Student: The target is a putative bacterial endonuclease: MNFRCKIGEIDIIGKDKDTLVFYEVKYRSSDYMGSPKEAINTHKIHKICRVSDFYRLINKIDENTKIRFDVISIKGEEIEWIKNAFEYI

The starting nanobody, numbered sequentially like the target, is: EVQLQASGGGFVQPGGSLRLSCAASGATFSVNIMGWFRQAPGKEREFVSAIIGGITESHYYADSVKGRFTISRDNSKNTVYLQMNSLRAEDTATYYCAWAELPDYIRLYQYWGQGTQVTVSS

Co-folded model of the target and the binder:
């Protein structure tokens, strides 16, 4: 299940070693012709950051825990994974 | 090295149900992508469903199977399932499961299981 709250949602949350990672997933049908590396607009980035704040609050995540924001693009058999796709703001 | 074992295929009448399983071995289960694909004779392999997960998870479906198929995961058994309901003749195909790891850059699913045959016919 996605993580949802009043502000918005985050598609995937996971850990990579000692780093808590919040993933945005872009799914495209097989016939989509656009670039999978399209930039995420600033408003979306702000929403994701605020949802991550709420997640960390309600789950009592230690303030020293490293966090990261990644993007995963899926199109048919193609997968692109972009680590540190944007910074916390 | 990840090895995938797909099972659960068979013969079923239209409207019936089957559950496919894909058991993974040799995998780490931090964050990963597991997908189901199918290929009918004379056609290109097509995407059916995918599950991406870690602490939370997300599910994705091709339009042709939405509402009929459900993907799920059992981490204690390292197994992904595809519950197929309301099966139709056009769902007849060899079904493959596939796995992708978390490298810095990936372009394709890295590991594929052997297929399991699903046949939907009167």
């Amino acid at each position: 299940m996605n993580f949802r709250c009043k502000i918005g949602e985050i598609d995937i949350i996971g850990k990579d070693k000692d780093t808590l990672v919040f993933y945005e997933v872009k799914y495209r049908s097989s016939d989509y012709m656009g670039s999978p590396k399209e930039a995420i607009n600033t408003h979306k980035i702000h929403k994701i950051c605020r949802v991550s704040d709420f997640y960390r609050l309600i789950n009592k995540i230690d303030e020293n825990t490293k966090i990261r924001f990644d993007v995963i693009s899926i199109k048919g058999e193609e997968i692109e994974w972009i680590k540190n796709a944007f910074e916390y703001i | 090295e990840v090895q995938l074992q797909a099972s659960g295929g068979g013969f079923v009448q239209p409207g019936g149900s089957l559950r496919l399983s894909c058991a993974a071995s040799g995998a780490t289960f931090s964050v990963n992508i597991m997908g189901w694909f199918r290929q009918a004779p004379g056609k290109e392999r097509e995407f059916v469903s995918a599950i991406i997960g870690g602490i939370t998870e997300s599910h994705y479906y091709a339009d042709s199977v939405k509402g009929r198929f459900t993907i799920s995961r059992d981490n204690s058994k390292n197994t992904v399932y595809l519950q197929m309901n309301s099966l139709r003749a056009e769902d007849t195909a060899t079904y493959y499961c596939a796995w992708a790891e978390l490298p810095d850059y990936i372009r394709l699913y890295q590991y594929w299981g052997q297929g399991t045959q699903v046949t939907v016919s009167s």

Tutor: All structures and binding changes here come from a prediction model's assessment of each interface, not from measurement.

Student: In the binder's CDR3, L102 rests against target W81. What does L102→W do?

Tutor: It comes out behind in the prediction. The model cannot place this variant reliably, so its contacts are unknown. Tryptophan may be too bulky here.

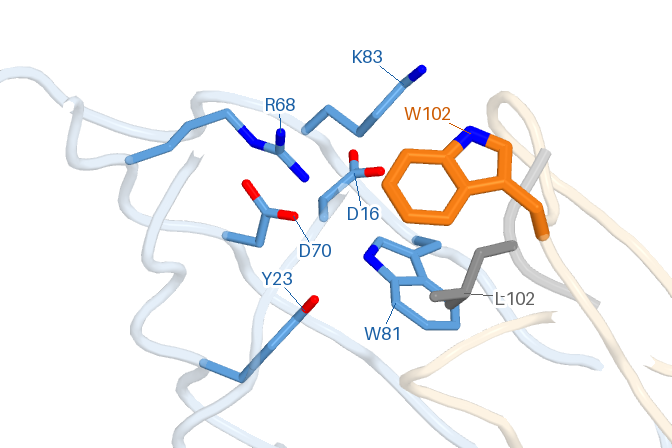
L102→W near target Y23, W81 and K83, with the old side chain gray, the new one orange and target residues blue. Each close-up shows one of several predicted models, with close polar atoms joined by dashes; a bond that most other predictions lack is treated as absent in the text.

Student: And L102→Q, putting a polar side chain beside that same W81?

Tutor: The score is about level, so the starting design remains the parent. Glutamine still touches target W81, suggesting that this contact does not need leucine.

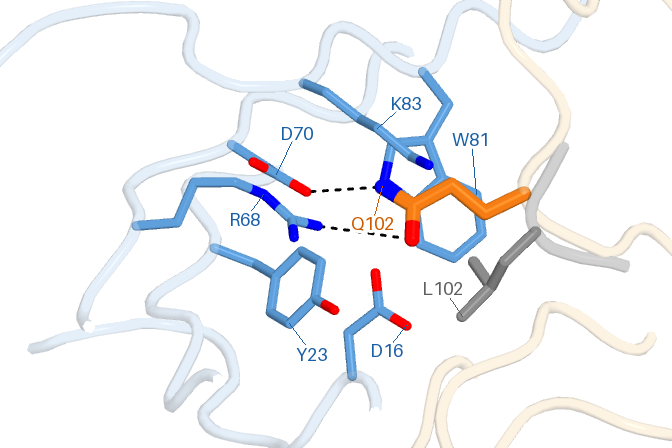
L102→Q with target Y23, W81 and K83.

Student: Also in CDR3, L108 lies against target E78. How does L108→S fare?

Tutor: This variant is superior by the score and becomes the parent. Serine hydrogen-bonds to the backbone of target E77. A small polar group probably suits this acidic stretch better than a greasy one.

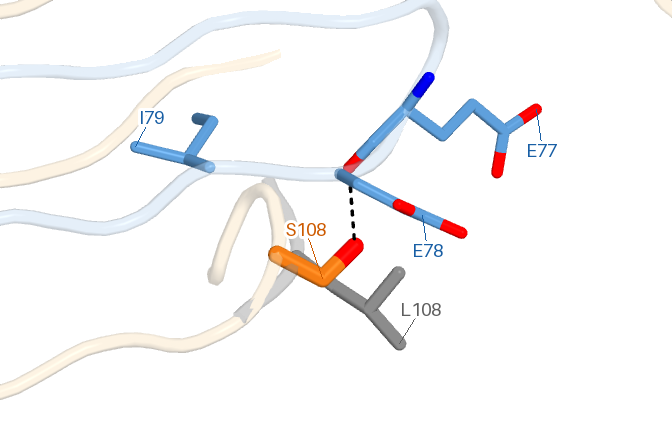
L108→S beside target E77, E78 and I79.

Student: Its neighbour Y109 contacts target E77 and I79. What about Y109→V?

Tutor: It falls far behind in the prediction, with no dependable binding arrangement. Valine may be too short to cover the surface that tyrosine does.

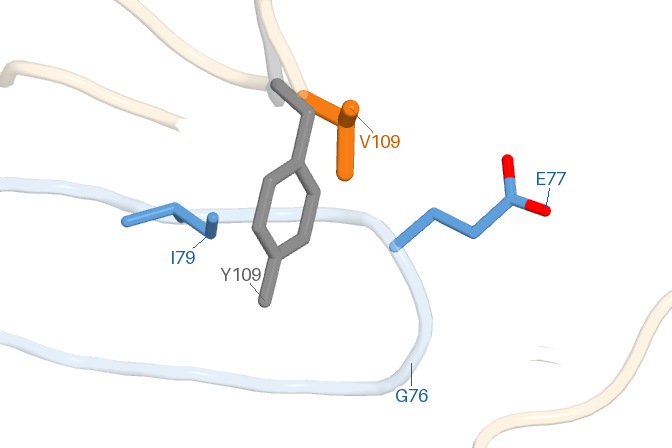
Y109→V with target G76, E77 and I79.

Student: G53, in CDR2, has no consistent contact with the target. What happens with G53→S?

Tutor: By the model, it is more likely to bind, and the mutation is carried forward. Serine makes no consistent contact either, so the contacts don't explain the gain. It might restrict the loop's flexibility.

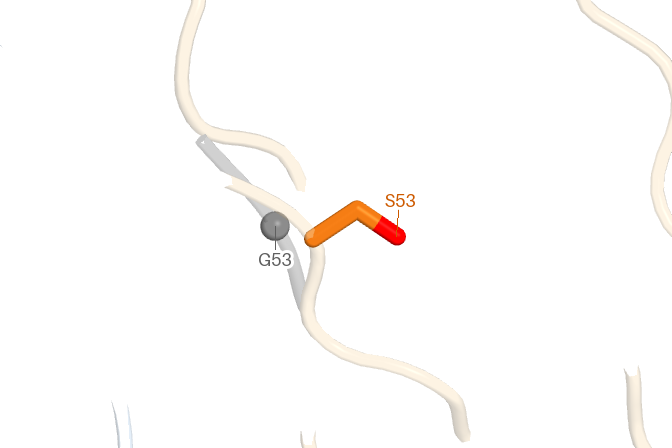
G53→S, with no target residue near enough to draw.

Student: Suppose the tyrosine against target E77 and I79 becomes an amide, with Y109→N?

Tutor: That is far inferior by the score, and the model finds no convincing placement. Polarity alone apparently cannot stand in for the ring.

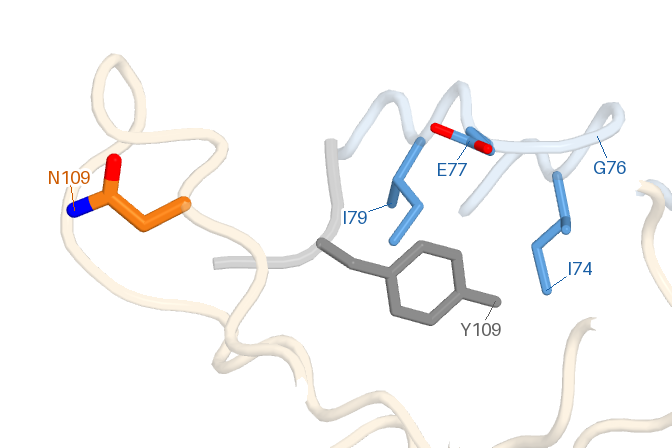
Y109→N laid onto the parent's pose, near target I74, G76, E77 and I79.

Student: In the current parent, L102 touches target I72 and W81. What if L102→G removes its side chain?

Tutor: The variant comes out ahead in the prediction and is the new parent. Glycine only grazes target W81, but binder F29 and I33 now pack against that ring. Binder P103 meets target K83, while binder D104 loses its salt bridge to that lysine. Less bulk may let other residues settle around W81, which also fits the setback with tryptophan.

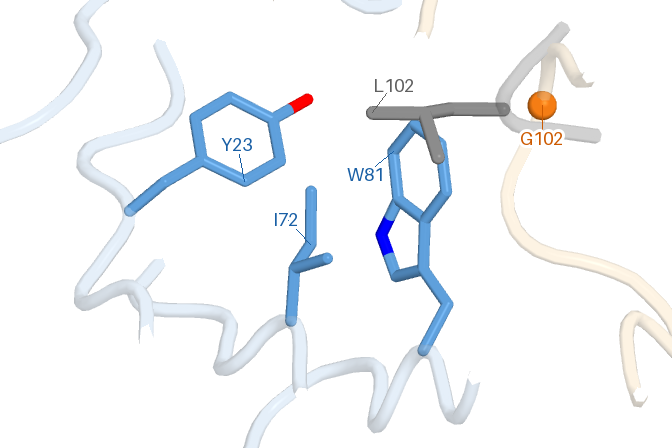
L102→G with target Y23, I72 and W81.

Student: G54 in CDR2 just brushes target I12 and I13. How does G54→L compare?

Tutor: It is much less likely to bind, by the model. Leucine makes only glancing contact with target M1 and I12, which hardly explains the drop. Perhaps the loop needs a backbone shape that glycine adopts more easily.

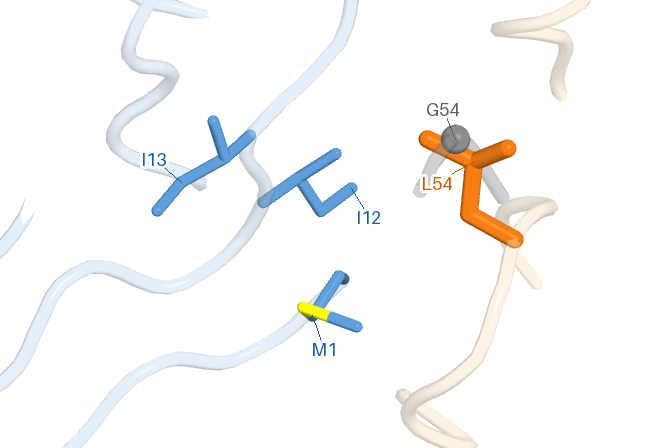
G54→L near target M1, I12 and I13.

Student: Further along CDR2, S58 sits against target I12. What does S58→Y give?

Tutor: A variant far behind the parent in the prediction. Tyrosine touches target D11 and I12, but binder F29 leaves target W81, and binder Y61 loses its backbone hydrogen bond to target Y27. The large ring may shift the binder enough to disturb contacts elsewhere.

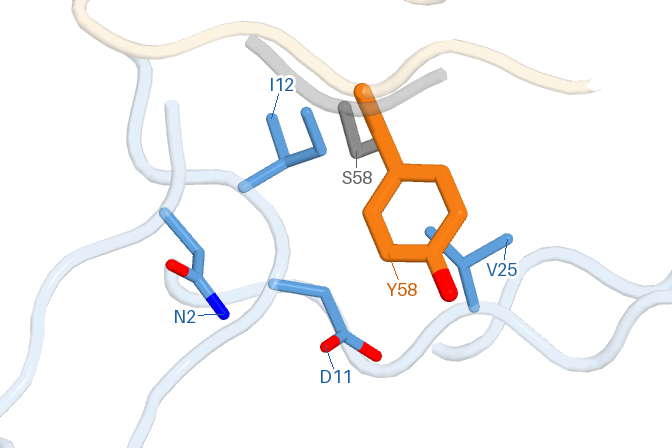
S58→Y with target N2, D11, I12 and V25.

Student: I55 in CDR2 makes a backbone-to-backbone hydrogen bond with target I13 and packs against I13 and G14. And I55→L?

Tutor: The prediction barely distinguishes them, and the parent stays. Leucine keeps the same contacts, as seems reasonable for an interaction built on the main chain.

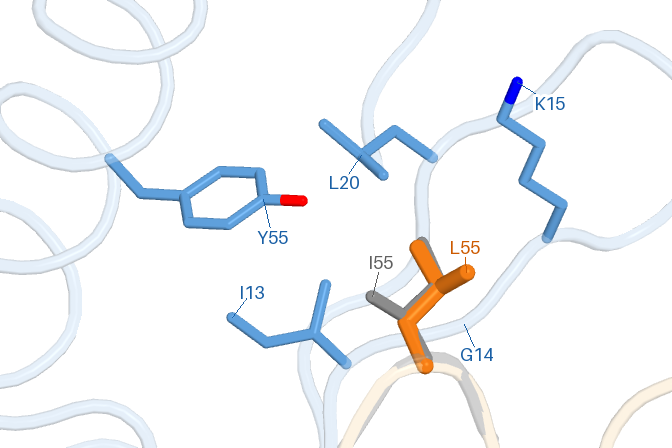
I55→L beside target I13, G14 and K15.

Student: In CDR1, V31 nestles against target G14, Y23 and W81. What follows from V31→R?

Tutor: By the score, it is greatly inferior. Arginine forms a salt bridge with target D16 and a hydrogen bond to Y23, but approaches the target's positively charged R68. Although binder D104 regains its salt bridge, binder F29 loses target D16 and W81, and binder S30 loses its hydrogen bond to the backbone of target K15. Repulsion and a disturbed CDR1 probably outweigh the new bonds.

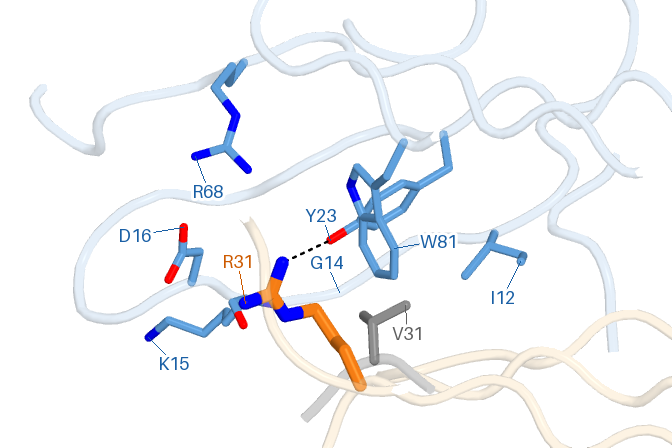
V31→R among target D16, Y23, R68 and W81.

Student: What about an aromatic ring where the binder meets target I13 and G14, with I55→Y?

Tutor: It is about as likely to bind, by the model, so isoleucine is retained. The backbone bond persists and the ring also reaches target K15, while a few contacts shift elsewhere. This again suggests that the backbone matters more here than the side chain.

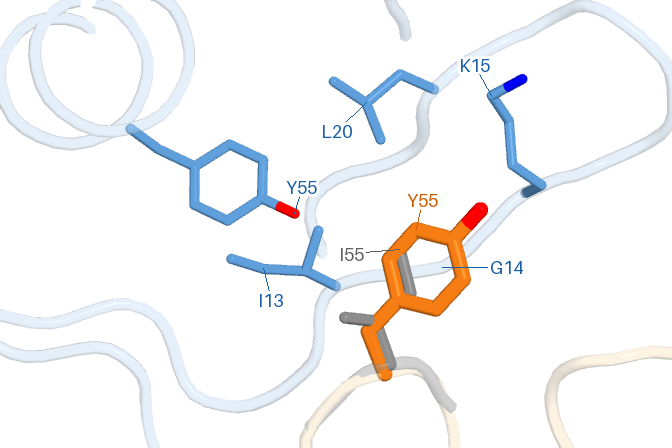
I55→Y beside target I13, G14 and K15.

Student: And V31→F, keeping the residue against target G14, Y23 and W81 hydrophobic?

Tutor: The prediction puts it behind the parent. Phenylalanine keeps target Y23 and W81 and trades G14 for I72. Binder F29 and S30 lose the same contacts as with arginine, so size looks like a problem even without charge.

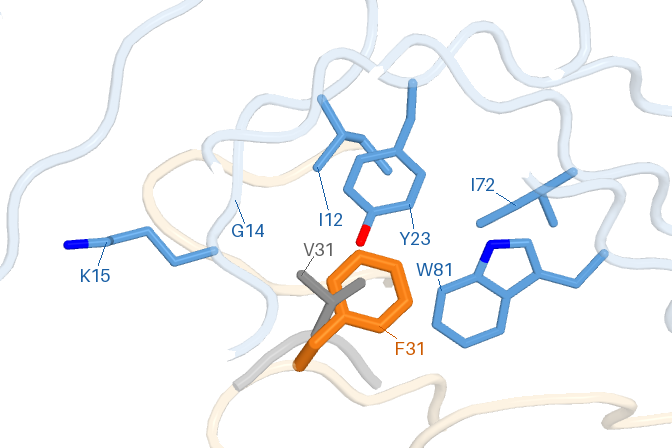
V31→F among target G14, Y23, I72 and W81.

Student: Y109→H offers a different ring to target E77 and I79. How does that do?

Tutor: It is far less likely to bind, by the model, and no trustworthy complex emerges. A smaller, more polar ring seems insufficient.

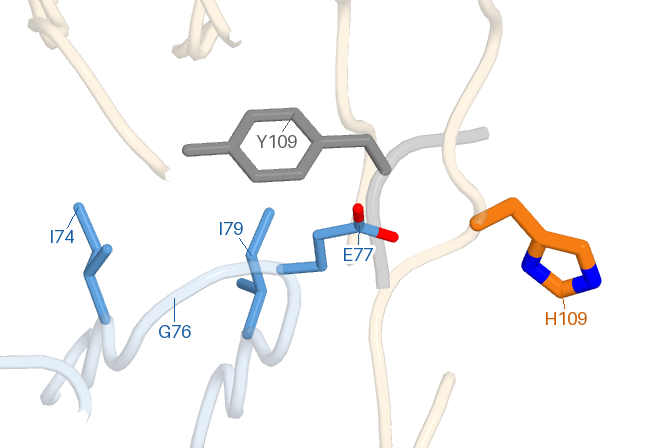
Y109→H laid onto the parent's pose, near target I74, G76, E77 and I79.

Student: And a purely hydrophobic side chain against those two residues, with Y109→L?

Tutor: This too lands far behind in the prediction, without a reliable placement. Together with valine, asparagine and histidine, it suggests that the site needs tyrosine's reach and broad ring, and possibly its hydroxyl.

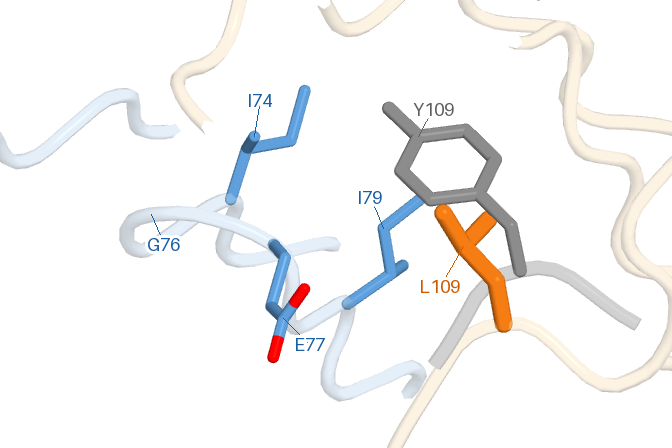
Y109→L with target I74, G76, E77 and I79.

Student: I52 in CDR2 contacts target I12, V25 and I72. What does shortening it with I52→V do?

Tutor: The score is essentially unchanged, and the parent is kept. Valine holds target I12 and V25 but loses I72, while binder V31 picks up target I12. This hydrophobic patch seems to tolerate a small trim.

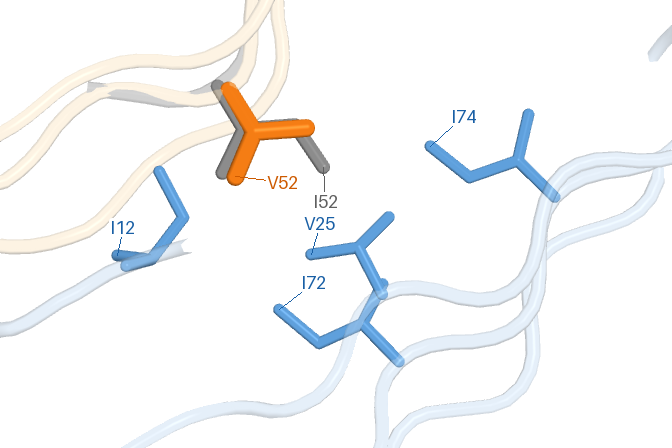
I52→V with target I12, V25, I72 and I74.

Student: I33 in CDR1 lies against target I72, I79 and W81. How about I33→F?

Tutor: It is inferior by the score. Phenylalanine keeps those contacts and adds target I74, but binder I52 loses target I72. The ring may crowd a neighbour on the same patch.

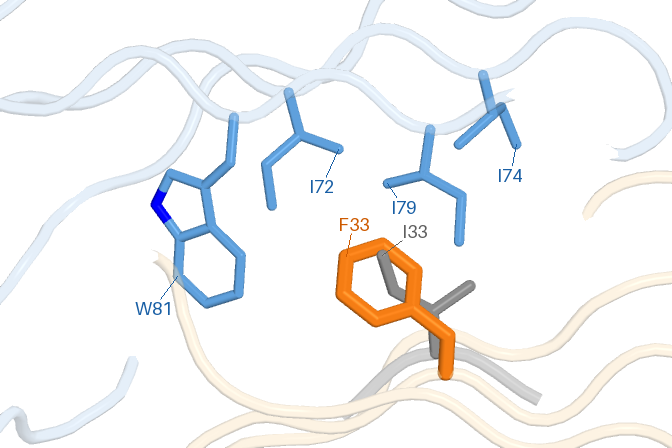
I33→F among target I72, I74, I79 and W81.

Student: Which design is best overall?

Tutor: The one carrying L108→S, G53→S and L102→G. It comes out far ahead of the start in the prediction, with a confidently modelled interface: EVQLQASGGGFVQPGGSLRLSCAASGATFSVNIMGWFRQAPGKEREFVSAIISGITESHYYADSVKGRFTISRDNSKNTVYLQMNSLRAEDTATYYCAWAEGPDYIRSYQYWGQGTQVTVSS

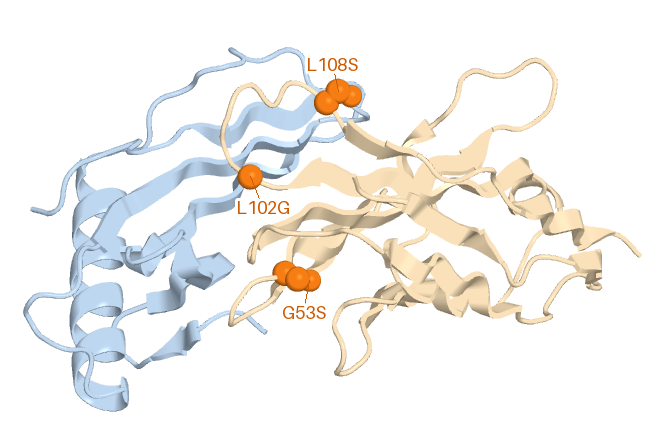
The whole final complex, with the target pale blue, the binder pale orange and side chains that differ from the start as orange spheres.

Student: So what does this target want from a binder?

Tutor: The predictions favor modestly sized hydrophobic side chains on the target's strands. Binder V31, I33 and I52 together cover target I12, Y23, V25, I72, I79 and W81, with binder F29, P103 and I106 also gathered around W81. Valine serves about as well at binder position 52.

Backbone hydrogen bonds join binder I55 and T56 to target I13, and binder R107 to target I79. Binder position 55 accepts isoleucine, leucine or tyrosine. Around target E77, the model prefers serine at binder position 108 and, strongly, tyrosine at 109. Framework residues F37, R45 and W112 also meet that glutamate, R45 through a salt bridge, though no variant tests them.

Elsewhere in the binder, the predictions favor serine at 53 and 58 and glycine at 54 and 102. They disfavor replacing Y109, placing arginine at 31, and adding bulk at 31, 33, 54, 58 or 102, even where the larger side chain makes new contacts of its own.